Substitutions in a nanobody against an Abi family protein

The target is an Abi family protein from Bacteroidota, possibly a single domain of it.

Target sequence: MVTEDIKLILKNLIKSGILPKTMSTRKVVEYLNSKEYHRAKLYLPEFKELLGRRRIGADKNFEFDTLKVIEFEMELQGTISFPVN

Starting nanobody, numbered sequentially along the chain: QVQLVESGGGLVQAGGSLRLSCAASGRTSSLDITGWFRQAPGKEREIVGAIDSFFDTTYYADSVRGRVTISRDYAQNTVYLQMNSLKPEDTAVYYCAAGNLRGLAYSPGGSPFIYWGQGTQVTVSS

Here is the predicted structure of the unmutated complex.
Amino acid sequence: MVTEDIKLILKNLIKSGILPKTMSTRKVVEYLNSKEYHRAKLYLPEFKELLGRRRIGADKNFEFDTLKVIEFEMELQGTISFPVN
Amino acid sequence: QVQLVESGGGLVQAGGSLRLSCAASGRTSSLDITGWFRQAPGKEREIVGAIDSFFDTTYYADSVRGRVTISRDYAQNTVYLQMNSLKPEDTAVYYCAAGNLRGLAYSPGGSPFIYWGQGTQVTVSS
Repeated sequence: MVTEDIKLILKNLIKSGILPKTMSTRKVVEYLNSKEYHRAKLYLPEFKELLGRRRIGADKNFEFDTLKVIEFEMELQGTISFPVN
Repeated sequence: QVQLVESGGGLVQAGGSLRLSCAASGRTSSLDITGWFRQAPGKEREIVGAIDSFFDTTYYADSVRGRVTISRDYAQNTVYLQMNSLKPEDTAVYYCAAGNLRGLAYSPGGSPFIYWGQGTQVTVSS
């Protein structure tokens, strides 16, 4: 699970510019690296609030909050991953 | 397993330049980000800058902005820190660190920097 300390680290990485504030759909698919989380799935209503999805102009042009995407990936890893030693 | 080895440190006069190298070996294909850090005697370690290949970003601390450039040679698995217009206050042990922005769930404390080199001394004389 994502702790408040990890959230602060992520926010600092975004503030510094090491992490971008937002990701395109393509980058989210690449980041999650999972056949389950393909473009069509990421456009479902449940991912709007969960990943901070927003339309940026033309049809199917969306961006996602980097912080929320990374936190989501961490929760997925915590569900199916071993503890990091 | 990844090993990082810094090189290129030494003594240089103020106003001079140095290029530090961070050579990576082992399972380097999973590494996305490399950072340069420095620690002067009696001070806390601080980030100098970083380069990331997943998001194609670079970062430079305000104290060195405009005077340093980080670059990467993928063929040699090496990241460079080019330092120009060096000042006596740049004197420190310089460390490279590497890791993965996609592996933060596995990193103690949530830091993207998992692997650390042993450091190389840079001394800038007046």

All structures and outcomes here are computed predictions, with nothing measured in a laboratory.

Trial 1 makes Y106R in CDR3 of the starting nanobody, which serves as the template until a variant outscores it. The tyrosine hydrogen-bonds to target Q77 and S81 and rests against Q77. Predicted binding is essentially unchanged, so the template stays. Arginine keeps the Q77 contacts and trades the S81 bond for a salt bridge to target E73, apparently an even exchange.

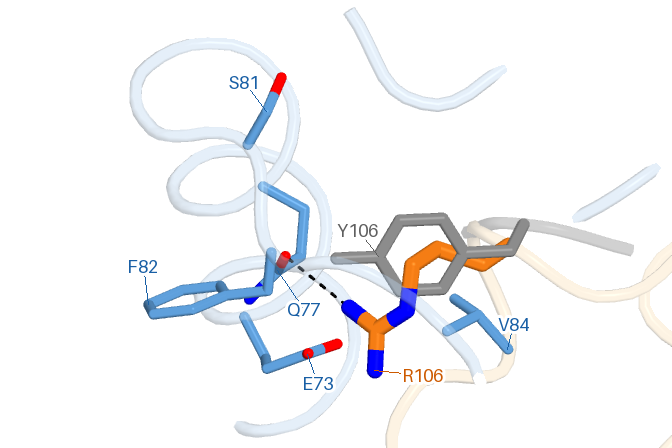
Y106R near target E73, Q77 and S81, with the old side chain gray, the new one orange and target residues blue. These views use one predicted model apiece and draw its polar contacts as dashes; only those that persist from model to model count as bonds in the text.

Trial 2 combines S53L/T57L/A105L. In CDR2, S53 has no steady contact and T57 hydrogen-bonds to the backbone of target I18, while A105 in CDR3 touches target M74. Predicted binding is improved, and this variant becomes the template. L57 gives up the hydrogen bond to cover target I18, L19 and P20, L105 stays on M74, and L53 makes no lasting contact. The pose shifts, bringing binder D52 to target I18, L101 to I70 and R102 into a salt bridge with E73, while binder F54 loses a backbone hydrogen bond to target K27. Greater hydrophobic burial is a plausible cause, though no single substitution can be credited.

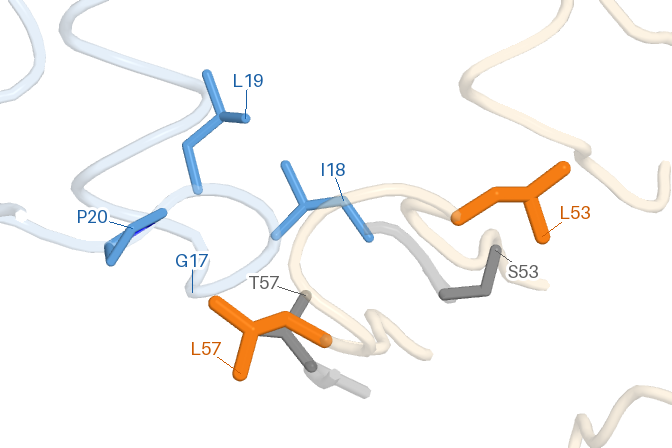
T57L and S53L with target G17, I18, L19 and P20.

Trial 3 makes D52E/F54L/Y59W in CDR2. D52 touches target I18, F54 lies against target K27, E30 and Y31, and Y59 meets target S16 and I18. The variant scores far below the template and is dropped. The prediction finds no reliable pose. Larger residues might crowd target I18, or leucine might fill the phenylalanine's place poorly, but these effects cannot be separated.

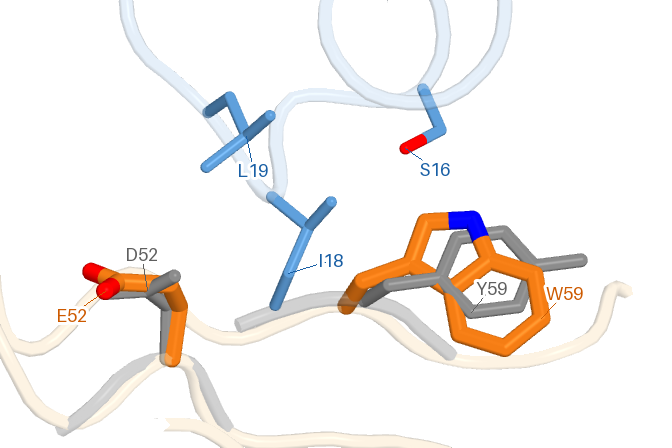
Y59W and D52E, laid onto the template's pose near target S16, I18 and L19.

Trial 4 tests D52G/L57R/L101R. D52 and L57 both contact target I18, L57 also covers L19 and P20, and L101 in CDR3 sits on target L19 and I70. Predicted binding is sharply reduced, and the template stands. The complex has no dependable arrangement, possibly because charged arginines replace leucines on nonpolar surface, although the glycine may also contribute.

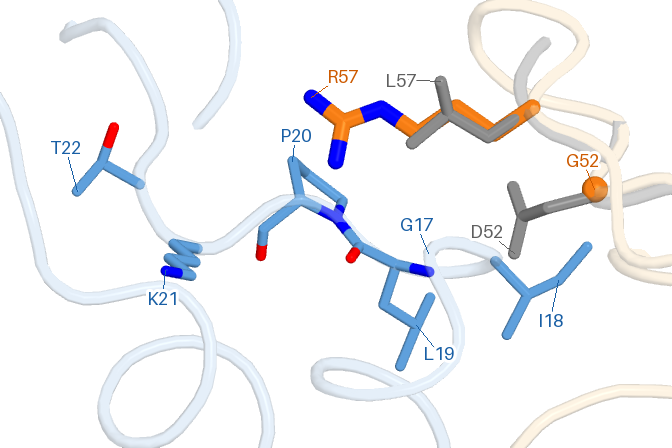
L57R and D52G, laid onto the template's pose beside target G17 through T22.

Trial 5 introduces F54T/Y59P/L104F. F54 contacts target K27, E30 and Y31, Y59 contacts target S16 and I18, and L104 in CDR3 nestles among target I6, I9, L10 and M74. The variant comes out far behind in the prediction and is set aside. Its placement is uncertain. Losing the ring at 54, constraining the backbone with proline and adding bulk at 104 could each be responsible.

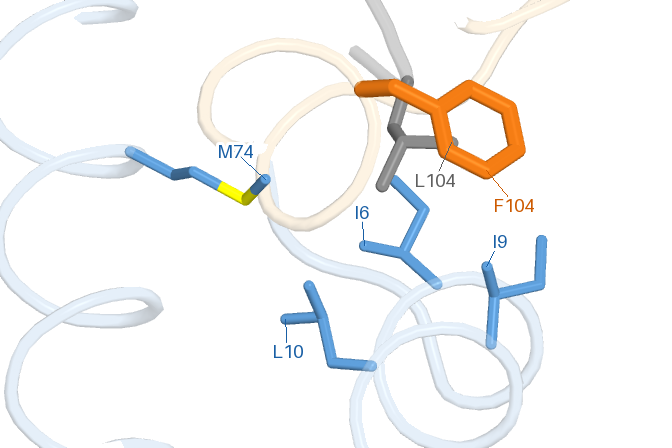
L104F, laid onto the template's pose among target I6, I9, L10 and M74.

Trial 6 applies Y106R to the present template, where the tyrosine only grazes target Q77, G78 and S81. This time the variant is expected to be a much weaker binder, and tyrosine stays. Arginine rests on target F82 without forming a salt bridge, while binder F55, L57 and L101 lose contact with target Y31, I18 and I70, respectively. Binder R102 already pairs with target E73 in this template, which may leave a second arginine little to gain. A substitution's effect can depend on its background.

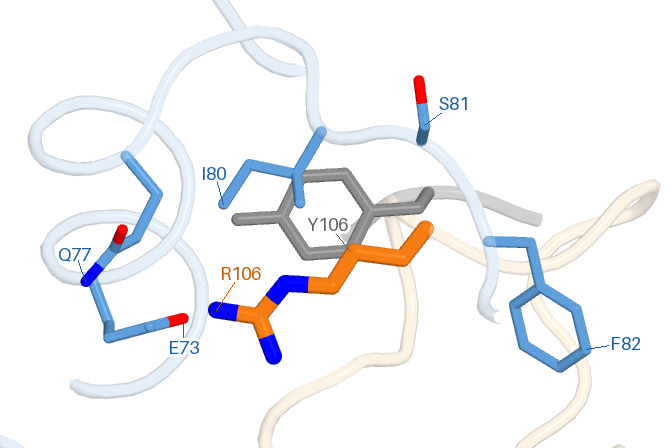
Y106R near target E73, Q77 and F82, with the old binder laid onto the new pose.

Trial 7 makes F55L/L101F/Y106L. F55 in CDR2 spans target L19, P20, M23, K27 and Y31, L101 touches target L19 and I70, and Y106 skims the surface around target Q77. Predicted binding is greatly reduced, so none of these is kept. No convincing pose emerges. All the new residues are hydrophobic, which suggests that shape matters as well as nonpolar character.

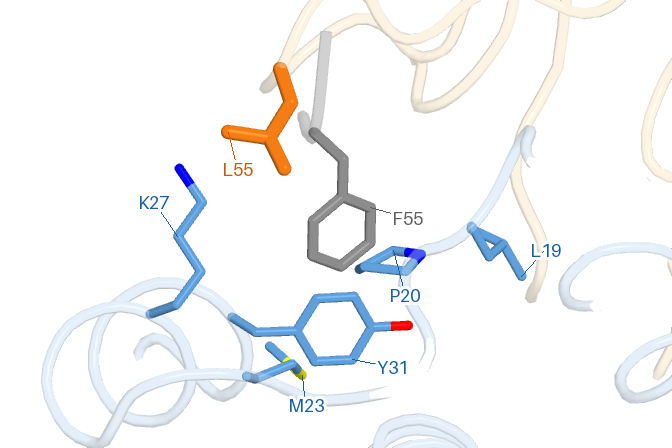
F55L, laid onto the template's pose against target L19, P20, M23, K27 and Y31.

Trial 8 tries P112I in CDR3, where the proline has no consistent contact in the template. The variant scores about level, and proline is retained. Isoleucine reaches target L13, but this added contact seems to be worth little.

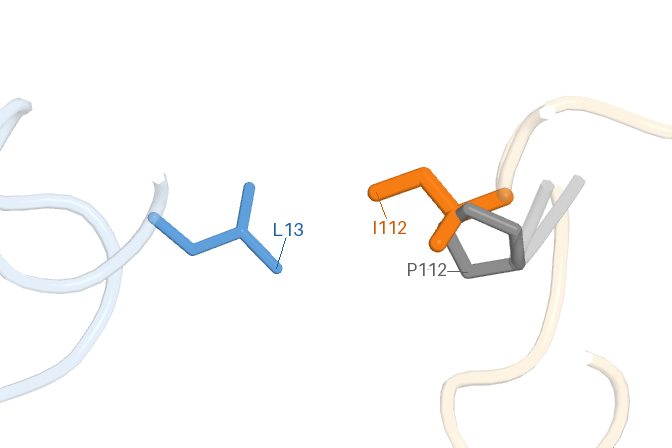
P112I beside target L13.

Trial 9 enlarges the ring that lies against target K27, E30 and Y31, with F54W. The variant falls far behind in the prediction and is discarded. It cannot be placed with confidence, perhaps because the bulkier indole does not fit a site suited to a phenyl ring.

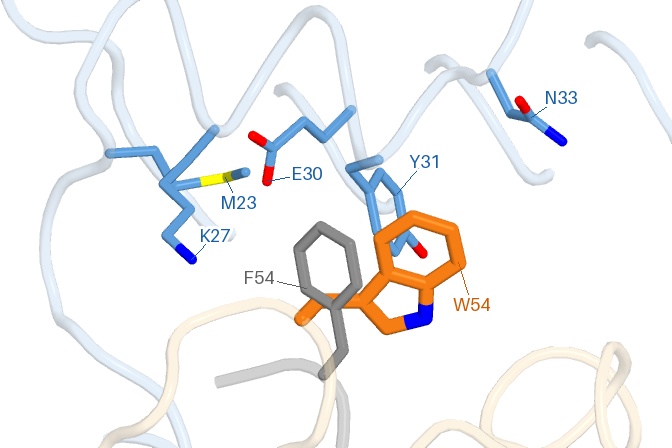
F54W near target M23, K27, E30 and Y31.

Trial 10 tests D52E alone, at a residue that touches target I18. Predicted binding is strongly reduced, leaving the template as it is. There is no reliable pose. The charge is the same, so the extra length of glutamate is the likely problem, and this substitution could by itself account for the result of trial 3.

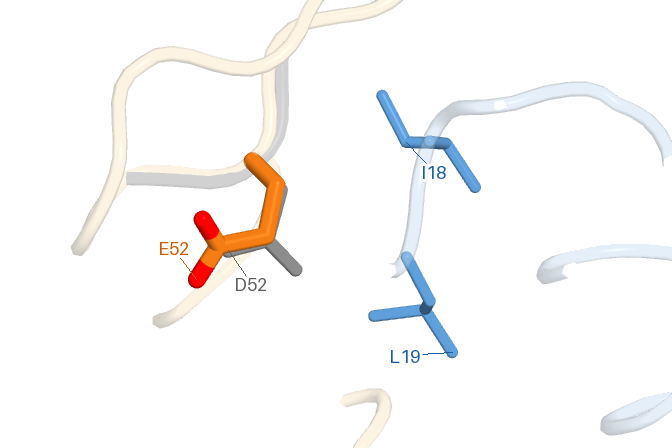
D52E, laid onto the template's pose near target I18 and L19.

Trial 11 makes L104R, replacing the leucine that sits among target I6, I9, L10 and M74. The variant is expected to be a far weaker binder and is not kept. The prediction settles on no clear complex, probably because a charged group is costly to bury among these nonpolar helix residues.

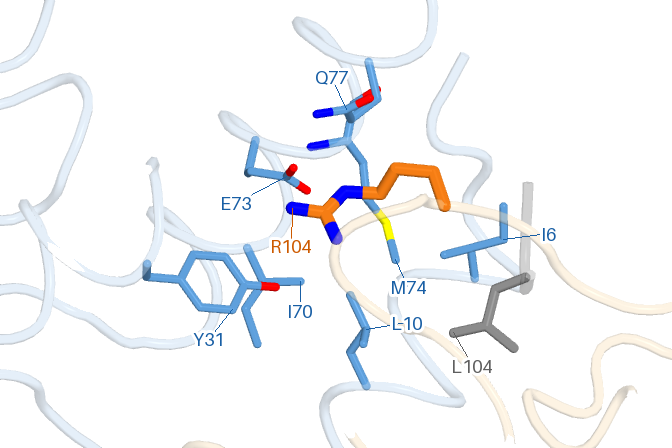
L104R, laid onto the template's pose near target I6, L10, I70 and M74.

Trial 12 brings in Y59I, where tyrosine contacts target S16 and I18. The variant scores above the template and replaces it. Isoleucine lies against target G17 and I18, and binder F54 regains its backbone hydrogen bond to target K27. Binder L101 moves from target I70 toward L13 and I18, and binder L104 loses target I6. A compact, branched side chain may let CDR2 sit more comfortably on this target loop.

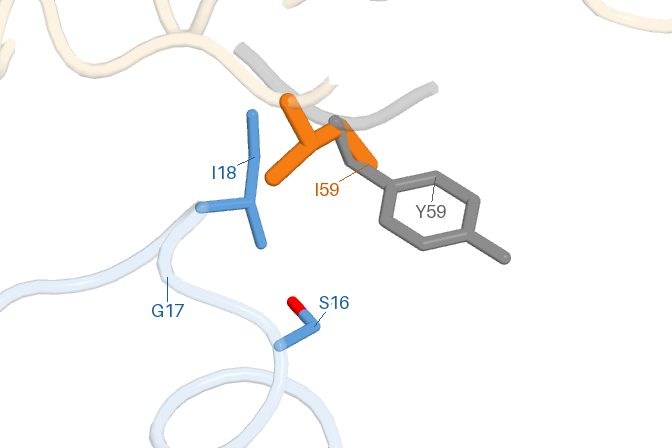
Y59I beside target S16, G17 and I18.

Trial 13 makes F54E. The phenylalanine has its backbone bond to target K27 and leans on K27, E30 and Y31. Predicted binding is reduced by a wide margin, and the template is retained. No trustworthy pose remains. Although glutamate could in principle pair with K27, it removes the ring and would put negative charge near target E30.

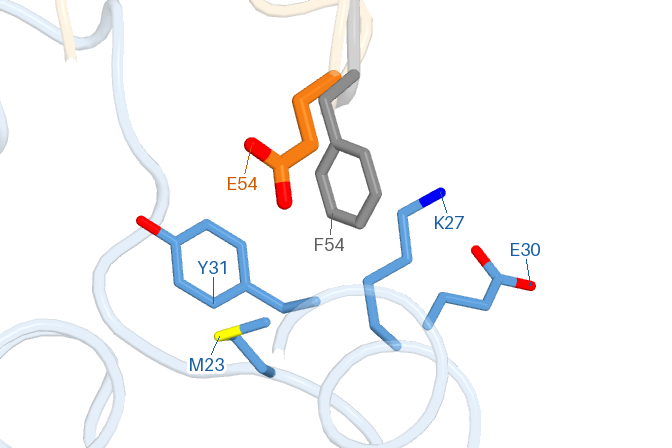
F54E, laid onto the template's pose near target K27, E30 and Y31.

Trial 14 tests D52N, with the aspartate resting against target I18. The variant comes out ahead in the prediction and becomes the template. Asparagine keeps that contact and adds a hydrogen bond to the I18 backbone. The pose shifts so that binder A50 meets target I18, I59 meets S16, and L101 returns to I70, leaving L13 and I18. Asparagine is about the size of aspartate but is neutral and can donate a hydrogen bond, which probably suits this tight, largely nonpolar spot.

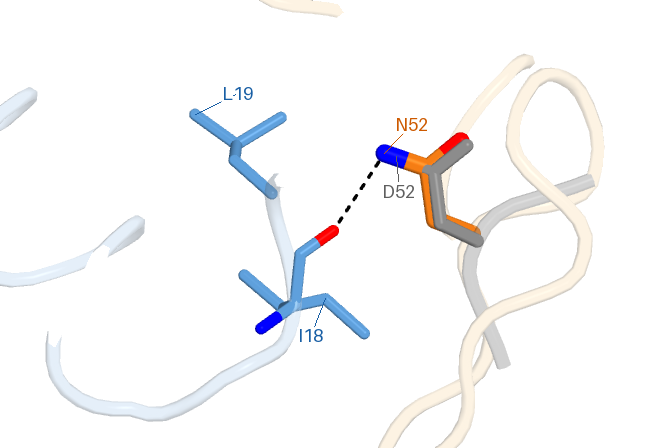
D52N beside target I18 and L19.

Trial 15 revisits P112I on the new template, where proline still has no steady partner. Predicted binding is about unchanged, so proline stays. Isoleucine again touches target L13, suggesting that this contact is peripheral in both backgrounds.

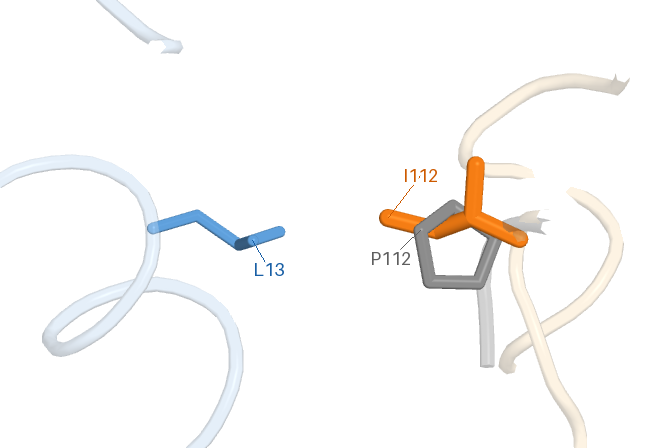
P112I next to target L13.

Trial 16 makes F54D, at the residue that bonds to target K27 through its backbone and lies on K27, E30 and Y31. The variant scores far below the template and is dropped. The backbone bond survives, but the side-chain packing disappears, and in the shifted pose binder A50, I59 and L101 lose target I18, S16 and I70, respectively. The ring's fit therefore seems to matter more than that hydrogen bond.

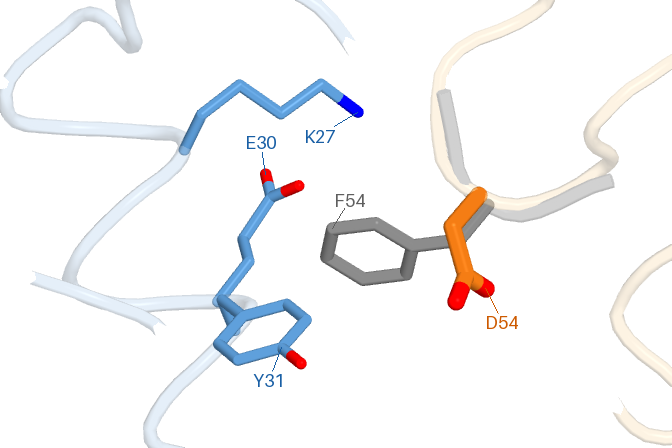
F54D with target K27, E30 and Y31.

Trial 17 combines A50V/F54L/L101M. A50 in CDR2 touches target I18, F54 engages target K27, E30 and Y31, and L101 contacts target L19 and I70. Predicted binding is much reduced, and the template holds. V50 stays on I18, L54 keeps the backbone bond but no longer packs against K27, and M101 moves to target L13. As the pose shifts, binder L104 loses target I6 and L10. Looser hydrophobic packing is a likely cause, though it cannot be assigned to one substitution.

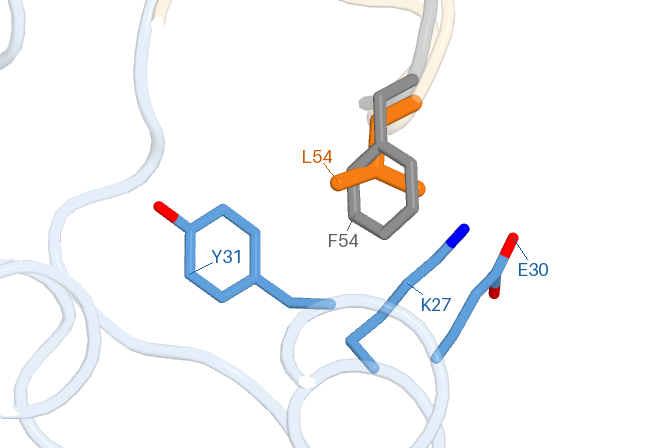
F54L with target K27, E30 and Y31.

Trial 18 isolates F55L, where phenylalanine covers target L19, P20, M23 and K27. The variant is expected to be a much weaker binder and is not adopted. Its pose is unresolved, probably because leucine cannot span the surface that the flat ring covers.

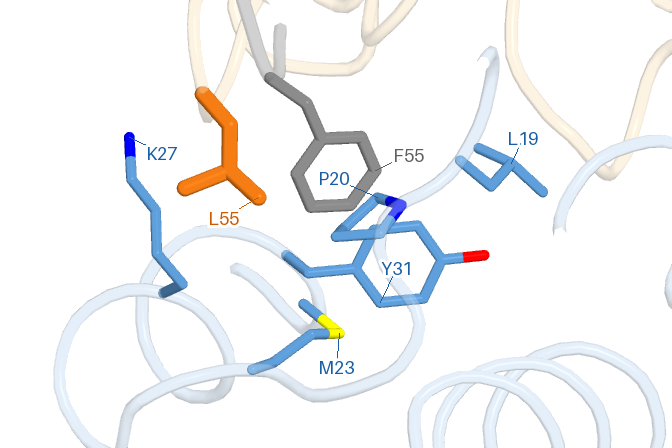
F55L near target L19, P20, M23, K27 and Y31.

The best design overall is the template from trial 14, carrying D52N/S53L/T57L/Y59I/A105L. It scores far above the starting nanobody, and its interface is predicted with confidence.

Final sequence: QVQLVESGGGLVQAGGSLRLSCAASGRTSSLDITGWFRQAPGKEREIVGAINLFFDLTIYADSVRGRVTISRDYAQNTVYLQMNSLKPEDTAVYYCAAGNLRGLLYSPGGSPFIYWGQGTQVTVSS

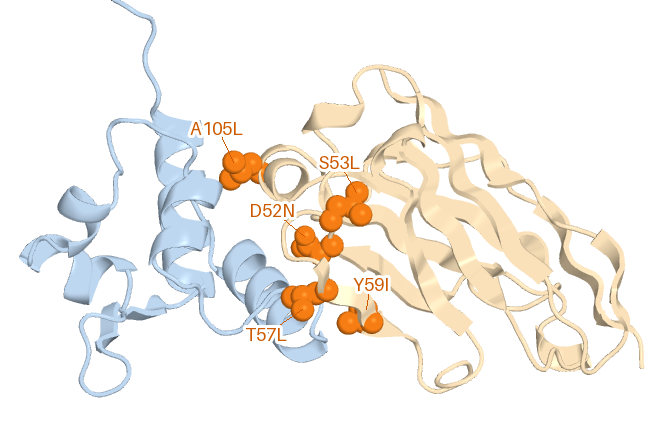
The final complex, with the target pale blue, the binder pale orange and side chains that differ from the start as orange spheres.

The predictions favor a closely fitted, mostly hydrophobic binder surface. In CDR2, phenylalanine is preferred at 54, against target K27, E30 and Y31, and at 55, against target L19, P20, M23 and K27. Around target I18, they favor a short, neutral hydrogen-bond donor at 52 and a compact aliphatic residue at 59, with A50 and L57 completing the cover. In CDR3, L101, L104 and L105 meet the nonpolar surface formed by target I6, I9, L10, L19, I70 and M74, while R102 pairs with target E73. Support for the residues at 50, 57, 101, 102 and 105 rests on contacts and combined substitutions, so it is less direct.

The predictions argue against acidic residues or tryptophan at binder position 54, leucine at 55, glutamate at 52 and arginine at 104, and against arginine at 106 once R102 occupies target E73. Reaching target L13 from position 112 brings no clear predicted benefit.